Q: The target is an FeoA family protein from Methanolacinia, and the chain used may be only one domain of it: MFLTELSQSERGRITMIPGWGRARQDLALRGLSEGCTVKMISAGCGPVVVEVKGITLAIGRRMAGRIRVLRIDS
The binder is a nanobody, and its starting sequence, the first template, is: QVQLVESGGGLVQAGGSLRLACIASGRTISNYNAAWFRQAPGKEREFVAAIEWDGSSTYYGESVKGRFTISRDNAKNTVYLQMNRLKPEDTAVYFCAAIDPDDGLLNLPGFYPFWGQGTQVTVSS

Folding the sequences together gives this model.
Amino acid sequence: MFLTELSQSERGRITMIPGWGRARQDLALRGLSEGCTVKMISAGCGPVVVEVKGITLAIGRRMAGRIRVLRIDS
Amino acid sequence: QVQLVESGGGLVQAGGSLRLACIASGRTISNYNAAWFRQAPGKEREFVAAIEWDGSSTYYGESVKGRFTISRDNAKNTVYLQMNRLKPEDTAVYFCAAIDPDDGLLNLPGFYPFWGQGTQVTVSS
């Protein structure tokens, strides 16, 4: 499923982030990489807001709609 | 390459309002997500607000939520920050920034490749 499909407070494991060199590496340095668990903080019309490793990230809807996740139980 | 120039900064009394403008040139701002950041002396850059390329959604830092409004006018190639109920703690240099929507993160300054020179906002008590 895509990251945009998680509901508020759901957790997901990232399975694929679209590959483009530096941006992908910069995300990984901030703790957003394949295999990481994220918690959906805000879903809906605005940017996708998640928590990962204690950090709040606001992800633009275009990028968030390209990130793949597996929903996981709380 | 997009060039960004901020304007509208100045001195204002606490409780007052200012409107900042970020005027883009070289490329149309409609191709970018845009954001405002601010930096007070001796502090790290703080996220203020972001608006997505199509204007459909906005995101605000907690310290400004409810007081500041980001907007865009793509016909004028400009992004605005309306700042209401200003406090002395809002005193900072305010920077406009832009990023390709596909590169994704809105609230971290290290992801933005394009920046203006900044405009000073000073709020007196």
């Amino acid at each position: 499923m895509f990251l945009t499909e998680l509901s508020q407070s759901e957790r997901g494991r990232i399975t694929m982030i679209p590959g483009w060199g530096r941006a992908r590496q910069d995300l990984a340095l901030r703790g957003l990489s394949e295999g990481c668990t994220v918690k959906m903080i805000s879903a809906g019309c605005g940017p996708v807001v998640v928590e990962v490793k204690g950090i709040t990230l606001a992800i633009g809807r275009r990028m968030a709609g390209r990130i793949r996740v597996l929903r996981i139980d709380s | 390459q997009v060039q960004l120039v901020e304007s509208g900064g100045g001195l204002v009394q606490a409780g007052g309002s200012l409107r900042l403008a970020c005027i883009a040139s070289g490329r149309t701002i409609s191709n970018y997500n845009a954001a405002w950041f601010r930096q007070a002396p001796g502090k790290e850059r703080e996220f203020v607000a972001a608006i997505e390329w199509d204007g459909s959604s906005t995101y605000y830092g907690e310290s400004v939520k409810g007081r500041f409004t980001i907007s865009r006018d793509n016909a004028k190639n400009t992004v605005y920050l309306q700042m209401n109920r200003l406090k002395p703690e809002d005193t900072a240099v305010y920077f406009c920034a832009a990023i390709d929507p596909d590169d994704g993160l809105l609230n971290l300054p290290g992801f933005y490749p394009f920046w203006g020179q900044g405009t000073q906002v000073t709020v007196s008590s």
Structures and binding changes alike are computed, with a structure prediction model judging each variant's interface, and nothing here is measured. Residues are numbered straight along each chain. The first step is G104Y, which puts a large aromatic side chain in CDR3 where glycine has none. What happens?

A: Predicted affinity is lower, so the template keeps G104. In the template, the binder's G104 forms a backbone-to-backbone hydrogen bond with the target's G60. Y104 can't be placed with confidence, so that bond can no longer be counted on. A likely reason is that the spot has little room for a bulky side chain.

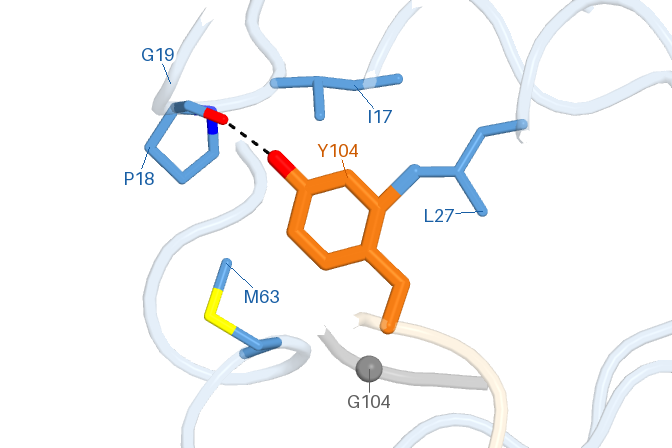
Close-up of G104Y, with the old side chain in gray, the new one in orange and the target's I17, P18, G19, L27 and M63 in blue. Here and below, any dashes link polar atoms that lie close in one sampled model; a bond that most other predictions lack is treated as absent in the text.

Q: The next step joins two swaps, S57G/F111I. One trims a small polar residue in CDR2 to glycine, and the other trades an aromatic in CDR3 for a smaller aliphatic. How does the pair do?

A: Predicted affinity is higher, and both swaps enter the template. The direct contacts don't explain it, because they shrink. S57 sits against the target's G46 and P47, while G57 only grazes them. F111 touches D26, L27 and R30 of the target, and I111 keeps D26 alone. Nearby, the binder's E52 now meets P47 and its L106 meets I59, which may make up for the loss. The two swaps come together, so neither can be given the credit.

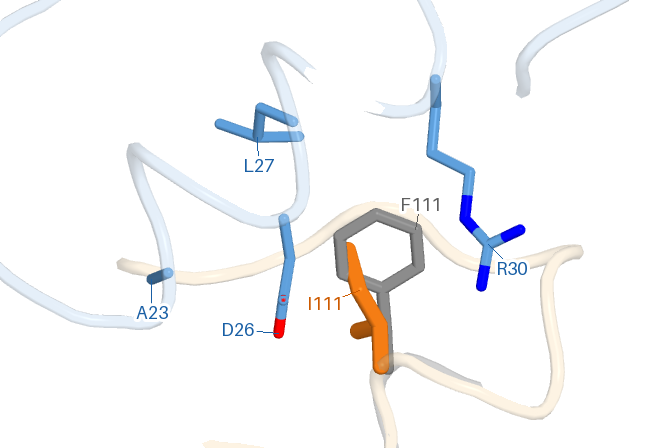
Close-up of F111I beside the target's A23, D26, L27 and R30.

Q: Now L105I, also in CDR3. Leucine and isoleucine are the same size and equally greasy, and differ only in where they branch. Does that matter?

A: It matters a great deal: predicted affinity is far higher, and I105 joins the template. L105 lies against the target's L27, L57 and I59. I105 keeps all three and adds M63. The binder's D102 also comes to rest against R66, though L106 lets go of I59. The likely reason is that isoleucine's shape fills this hydrophobic patch more fully.

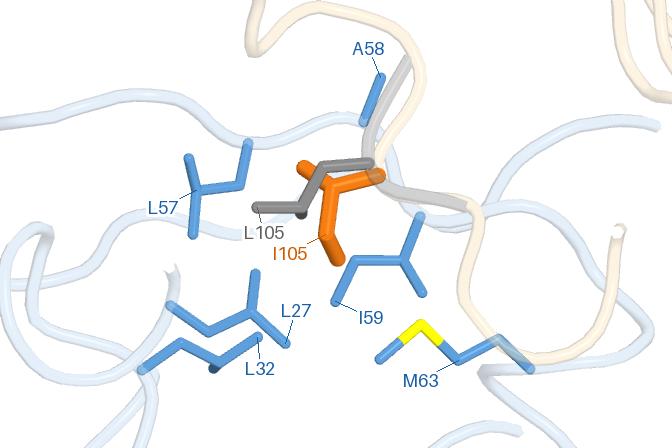
Close-up of L105I with the target's L27, L32, L57, A58, I59 and M63.

Q: Next is D102Y/I105F, which puts two aromatics in CDR3, one replacing a negative charge and the other the new isoleucine. What is the result?

A: Predicted affinity is far lower, and the template stays as it is. D102 makes salt bridges with the target's R62 and R66. Y102 still touches both arginines and hydrogen-bonds to R62, but it has no charge to offer them, which probably costs binding. F105 loses M63 and reaches L32 instead. G104 also loses its backbone bond to G60. The step can't say which swap does more harm.

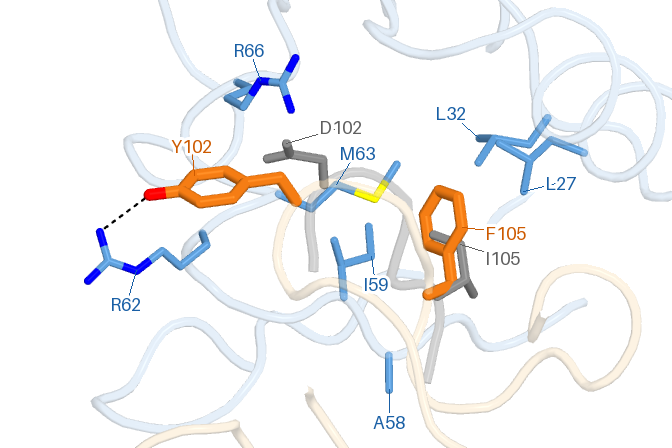
Close-up of I105F and D102Y with the target's L27, L32, A58, I59, R62, M63 and R66.

Q: The same aspartate changes again in D102S/L106I, this time to a small polar residue, while a neighboring leucine becomes isoleucine. How does that fare?

A: This pair also leaves predicted affinity far lower, and neither swap is kept. L106 rests on the target's P47, A58 and G60, and its backbone hydrogen-bonds with that of A58. In the variant, neither S102 nor I106 has a trustworthy position. Serine can't form D102's salt bridges, which is a plausible part of the loss, but the share due to L106I stays unknown.

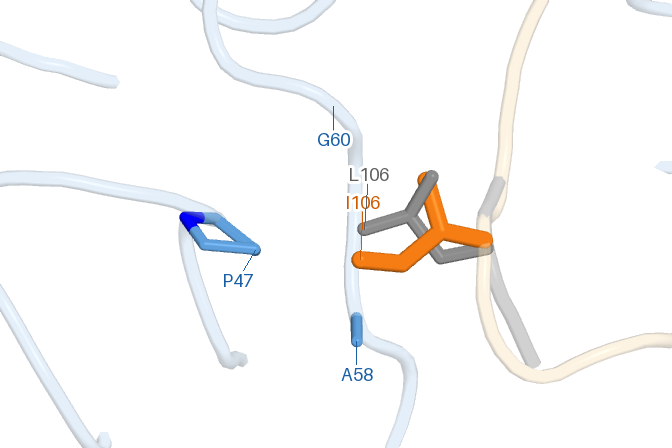
Close-up of L106I with the target's P47, A58 and G60.

Q: L106T/G110Q gives position 106 a smaller, more polar side chain and puts a long polar one at a glycine further along CDR3. Higher or lower?

A: Far lower in predicted affinity, so L106 and G110 both remain. Threonine offers less greasy surface than leucine to P47 and A58 of the target, which may explain part of the drop. G110 has only slight contact with the target's R22, D26 and R30. Neither new residue is placed confidently, and the two effects can't be separated.

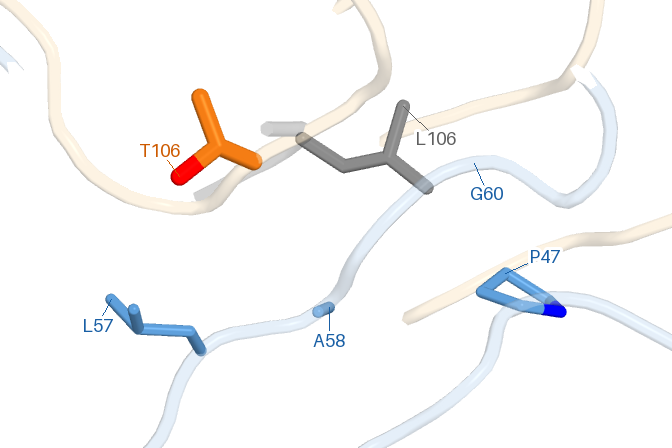
L106T laid onto the earlier design's pose, with the target's P47, L57, A58 and G60.

Q: The next step is S56E/G104P. It adds a negative charge in CDR2 and a rigid proline in CDR3. What do the predictions say?

A: They put predicted affinity far lower, and the template is unchanged. P104 keeps the backbone bond to the target's G60 and even touches A23, L27 and M63, so the trouble seems to lie around it. The binder's E52, P101 and D102 lose contact with R61, R62 and R66 respectively, and its D103 ends up near D26, a residue of like charge. S56 merely brushes G46, and E56 finds no steady partner. The weakened hold on the arginines is a likely reason, whichever swap causes it.

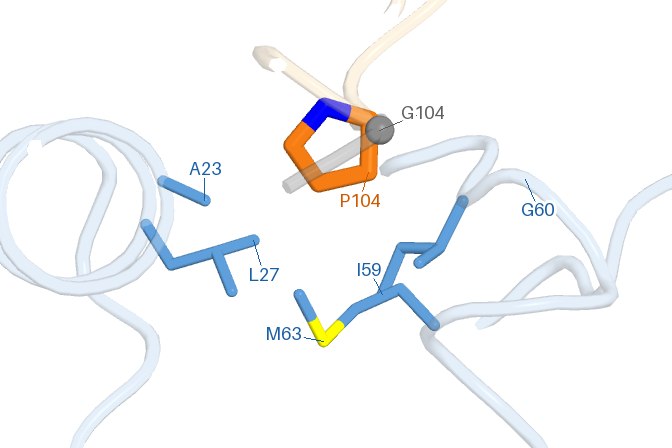
Close-up of G104P with the target's A23, L27, I59, G60 and M63.

Q: I111V is a single swap that shortens the aliphatic side chain at 111 by one carbon. Is there any effect?

A: There is: predicted affinity is higher, and V111 goes into the template. I111 leans on the target's L27, whereas V111 settles against A23 and D26. The binder's E52 gives up some contact with R61, yet the balance is favorable. The more compact side chain may simply fit better beside this helix.

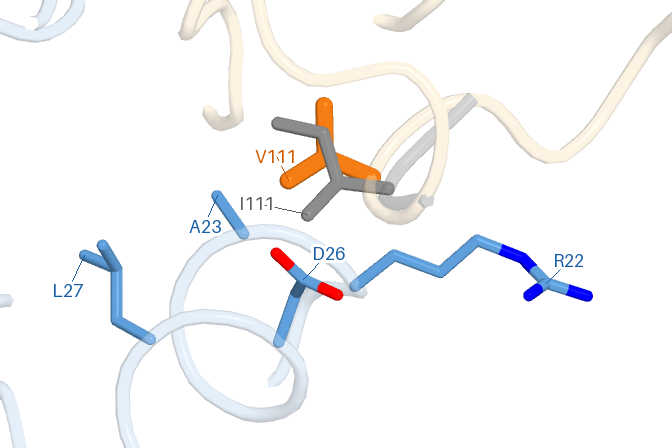
Close-up of I111V with the target's R22, A23, D26 and L27.

Q: L108V makes a similar cut at another CDR3 position, from leucine to valine. Does it act the same way?

A: No. Here predicted affinity is lower, and L108 stays. L108 lies across the target's R30 and L57, and V108 holds on to R30 only. The shorter side chain probably can't cover both. E52 regains contact with R61, but that doesn't make up the difference.

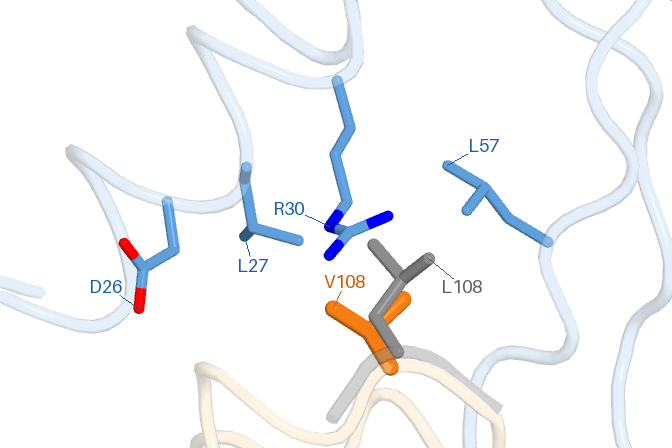
Close-up of L108V with the target's D26, L27, R30 and L57.

Q: N33D/W53Y works away from CDR3. It gives CDR1 a negative charge and replaces one aromatic in CDR2 with another. What follows?

A: A gain: predicted affinity is higher, and the template takes both swaps. W53 only skims the target's R62, while Y53 rests firmly against it. Residue 33 has no steady contact with the target as either asparagine or aspartate. The firmer touch on R62 is the visible change, but this step can't show that it causes the gain.

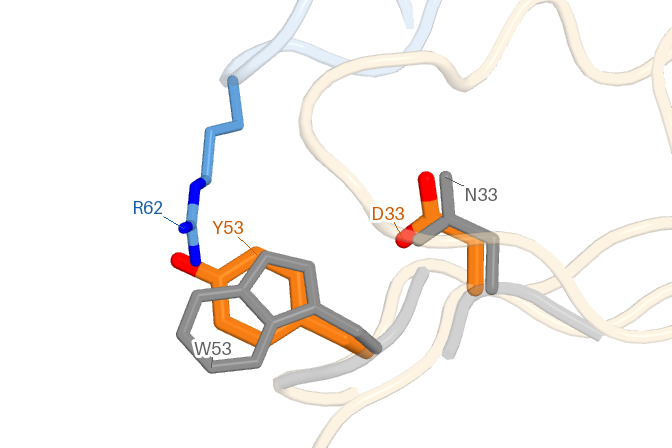
Close-up of W53Y and N33D with the target's R62.

Q: Back in CDR3, N107F exchanges a polar amide for a large aromatic. How does it turn out?

A: Predicted affinity is far lower, so N107 stays. Its side chain hydrogen-bonds to the target's backbone at T56 and A58, and it also lies against L57 and A58. Phenylalanine's side chain can't make those hydrogen bonds, which is the probable reason, and F107 has no reliable position in the model.

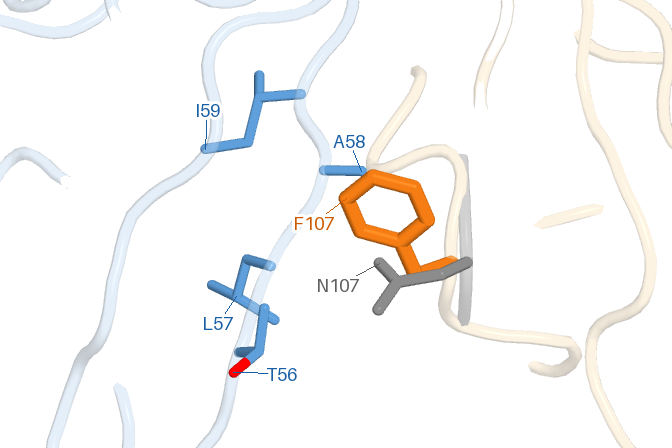
N107F laid onto the earlier design's pose, with the target's T56, L57, A58 and I59.

Q: G110A adds a single methyl group at the CDR3 glycine. Is that enough to register?

A: It is, and predicted affinity is lower, so the glycine is kept. The contacts don't explain why. A110 grazes the target's R22 and D26 much as G110 does, and R30 as well. Around it, the binder's I105 trades A23 for I59, while D103 picks up A23.

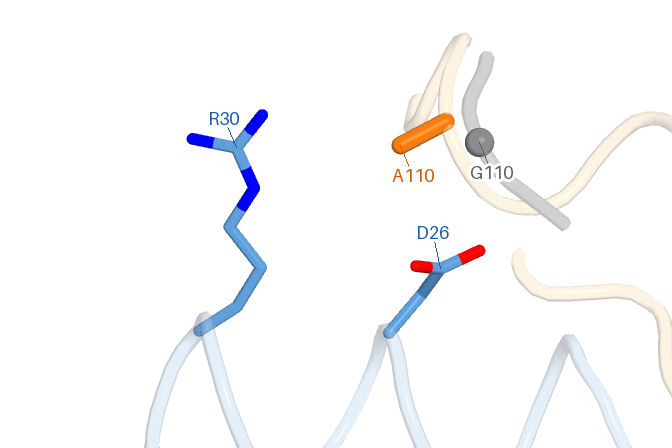
Close-up of G110A with the target's D26 and R30.

Q: P101F/D103H changes two more CDR3 residues, a proline to a large aromatic and an acid to histidine. What does the pair do?

A: Predicted affinity is far lower, and the template keeps P101 and D103. H103 actually gains partners on the target, touching R22 and A23 and hydrogen-bonding to D26. F101 still meets R62 but loses P101's backbone bond to M63. Beyond the swapped sites, D102 loses its salt bridge with R62 and Y53 its contact there. That lost charge pairing is a reasonable explanation, though either swap could be behind it.

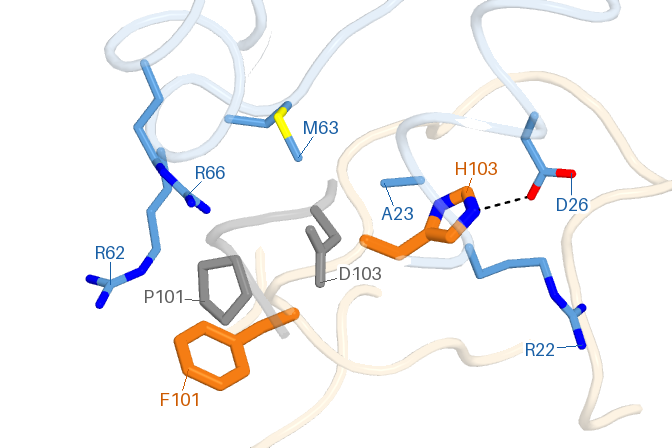
Close-up of D103H and P101F with the target's R22, A23, D26, R62, M63 and R66.

Q: Y59K/G104S puts a positive charge in CDR2 and a small polar side chain at the CDR3 glycine. Where does that lead?

A: To a far lower predicted affinity, so neither swap is carried forward. Y59 covers the target's V49 and A58, and K59 keeps only V49. A charged lysine is a poor match for these hydrophobic neighbors, which may account for some of the loss. S104 still has the backbone bond to G60, but I105 loses A23. Again, the blame can't be divided.

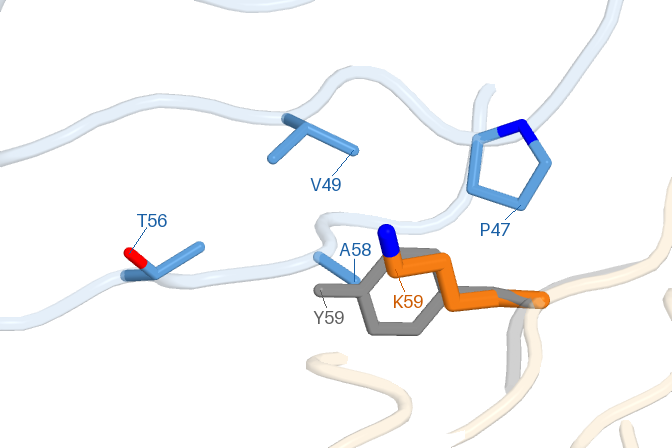
Close-up of Y59K with the target's P47, V49, T56 and A58.

Q: Y112A removes an aromatic near the end of CDR3. What changes?

A: Predicted affinity is far lower, and Y112 stays. Its contacts say little about why, since it only brushes the target's R22. A112 isn't placed with confidence. The tyrosine may matter more within the binder than at the target's surface, but the contacts can't confirm that.

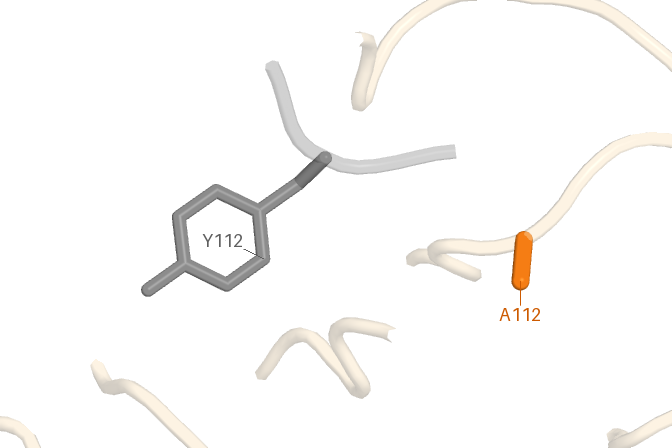
Y112A laid onto the earlier design's pose, with no target residue close enough to be drawn.

Q: S56D/V111M pairs a shorter acid at 56 with a longer, flexible side chain at 111. How does it compare?

A: Predicted affinity is lower, and both swaps are dropped. S56 hydrogen-bonds to the target's R61, but D56 just skims R61 and C45 despite its favorable charge. M111 moves from A23 and D26 to L27, and the binder's P113 loses R22. These lost contacts are a likely cause, shared in unknown parts between the swaps.

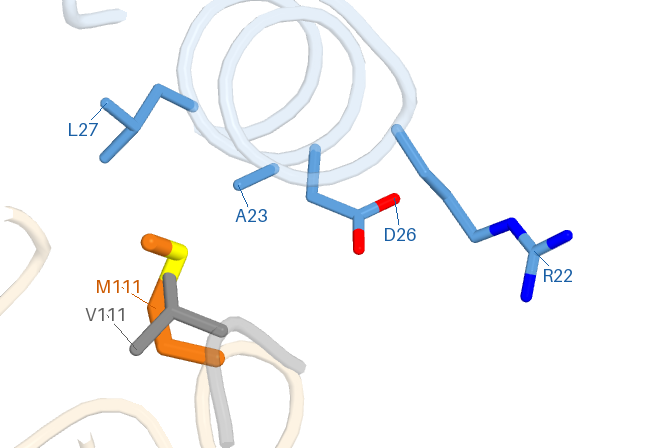
Close-up of V111M with the target's R22, A23, D26 and L27.

Q: Y53W restores tryptophan at 53 while leaving D33 in place. What does that show?

A: Predicted affinity is about the same, so the template keeps Y53. W53 falls back to a light touch on the target's R62, so the firmer contact seems to count for little. That hints that N33D matters more in the earlier gain, but N33D is never tried alone and D33 has no steady contact to explain it.

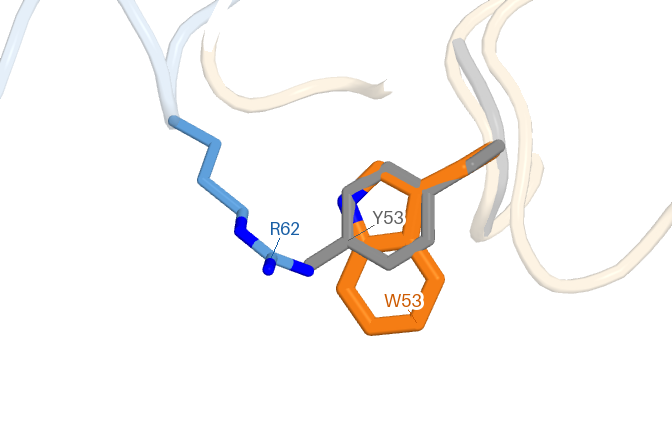
Close-up of Y53W with the target's R62.

Q: Which design is best overall?

A: It is the template with N33D, W53Y, S57G, L105I and F111V, and its predicted affinity is far higher than the starting design's. Its sequence is: QVQLVESGGGLVQAGGSLRLACIASGRTISNYDAAWFRQAPGKEREFVAAIEYDGSGTYYGESVKGRFTISRDNAKNTVYLQMNRLKPEDTAVYFCAAIDPDDGILNLPGVYPFWGQGTQVTVSS

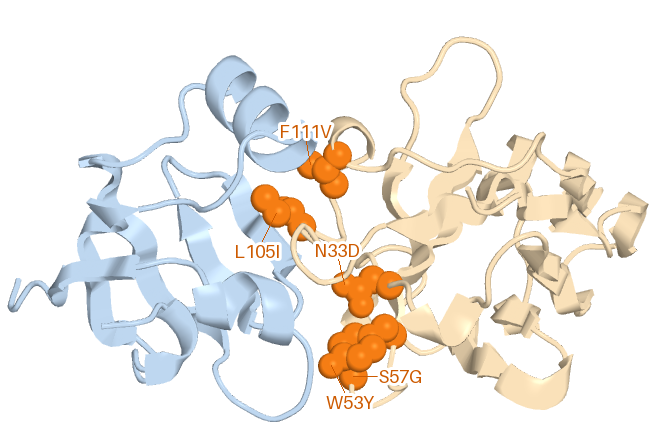
The whole final complex, with the target in pale blue, the binder in pale orange and the side chains that differ from the start as orange spheres.

Q: What does this target want from a binder?

A: The predictions favor a CDR3 that is greasy in the middle and acidic where it meets the target's arginines. Position 105 wants isoleucine, set among A23, L27, L57 and M63. Position 108 wants leucine rather than valine, to span R30 and L57. Leucine also looks best at 106, though both alternatives there are tried alongside other swaps. N107 should stay, for its side chain's hydrogen bonds to the target's backbone.

An aspartate at 102 suits R62 and R66. Both uncharged replacements fall far behind, though each has a partner swap. Glycine is favored at 104, where tyrosine alone does harm. Proline and serine also lose there, in company, even with the bond to G60 intact. Glycine is favored at 110 too, and a compact valine at 111. Y112 is worth keeping, although its contacts don't say why.

In CDR2, Y59 suits V49 and A58, and S56 looks better than either acid, but those tests are all paired. Tyrosine and tryptophan do equally well at 53. The separate merits of D33 and G57 remain open.

What to avoid is losing the charge at 102, adding side chains at the two glycines, or putting an aromatic in place of N107. New contacts alone are a poor guide, since several losing variants gain some.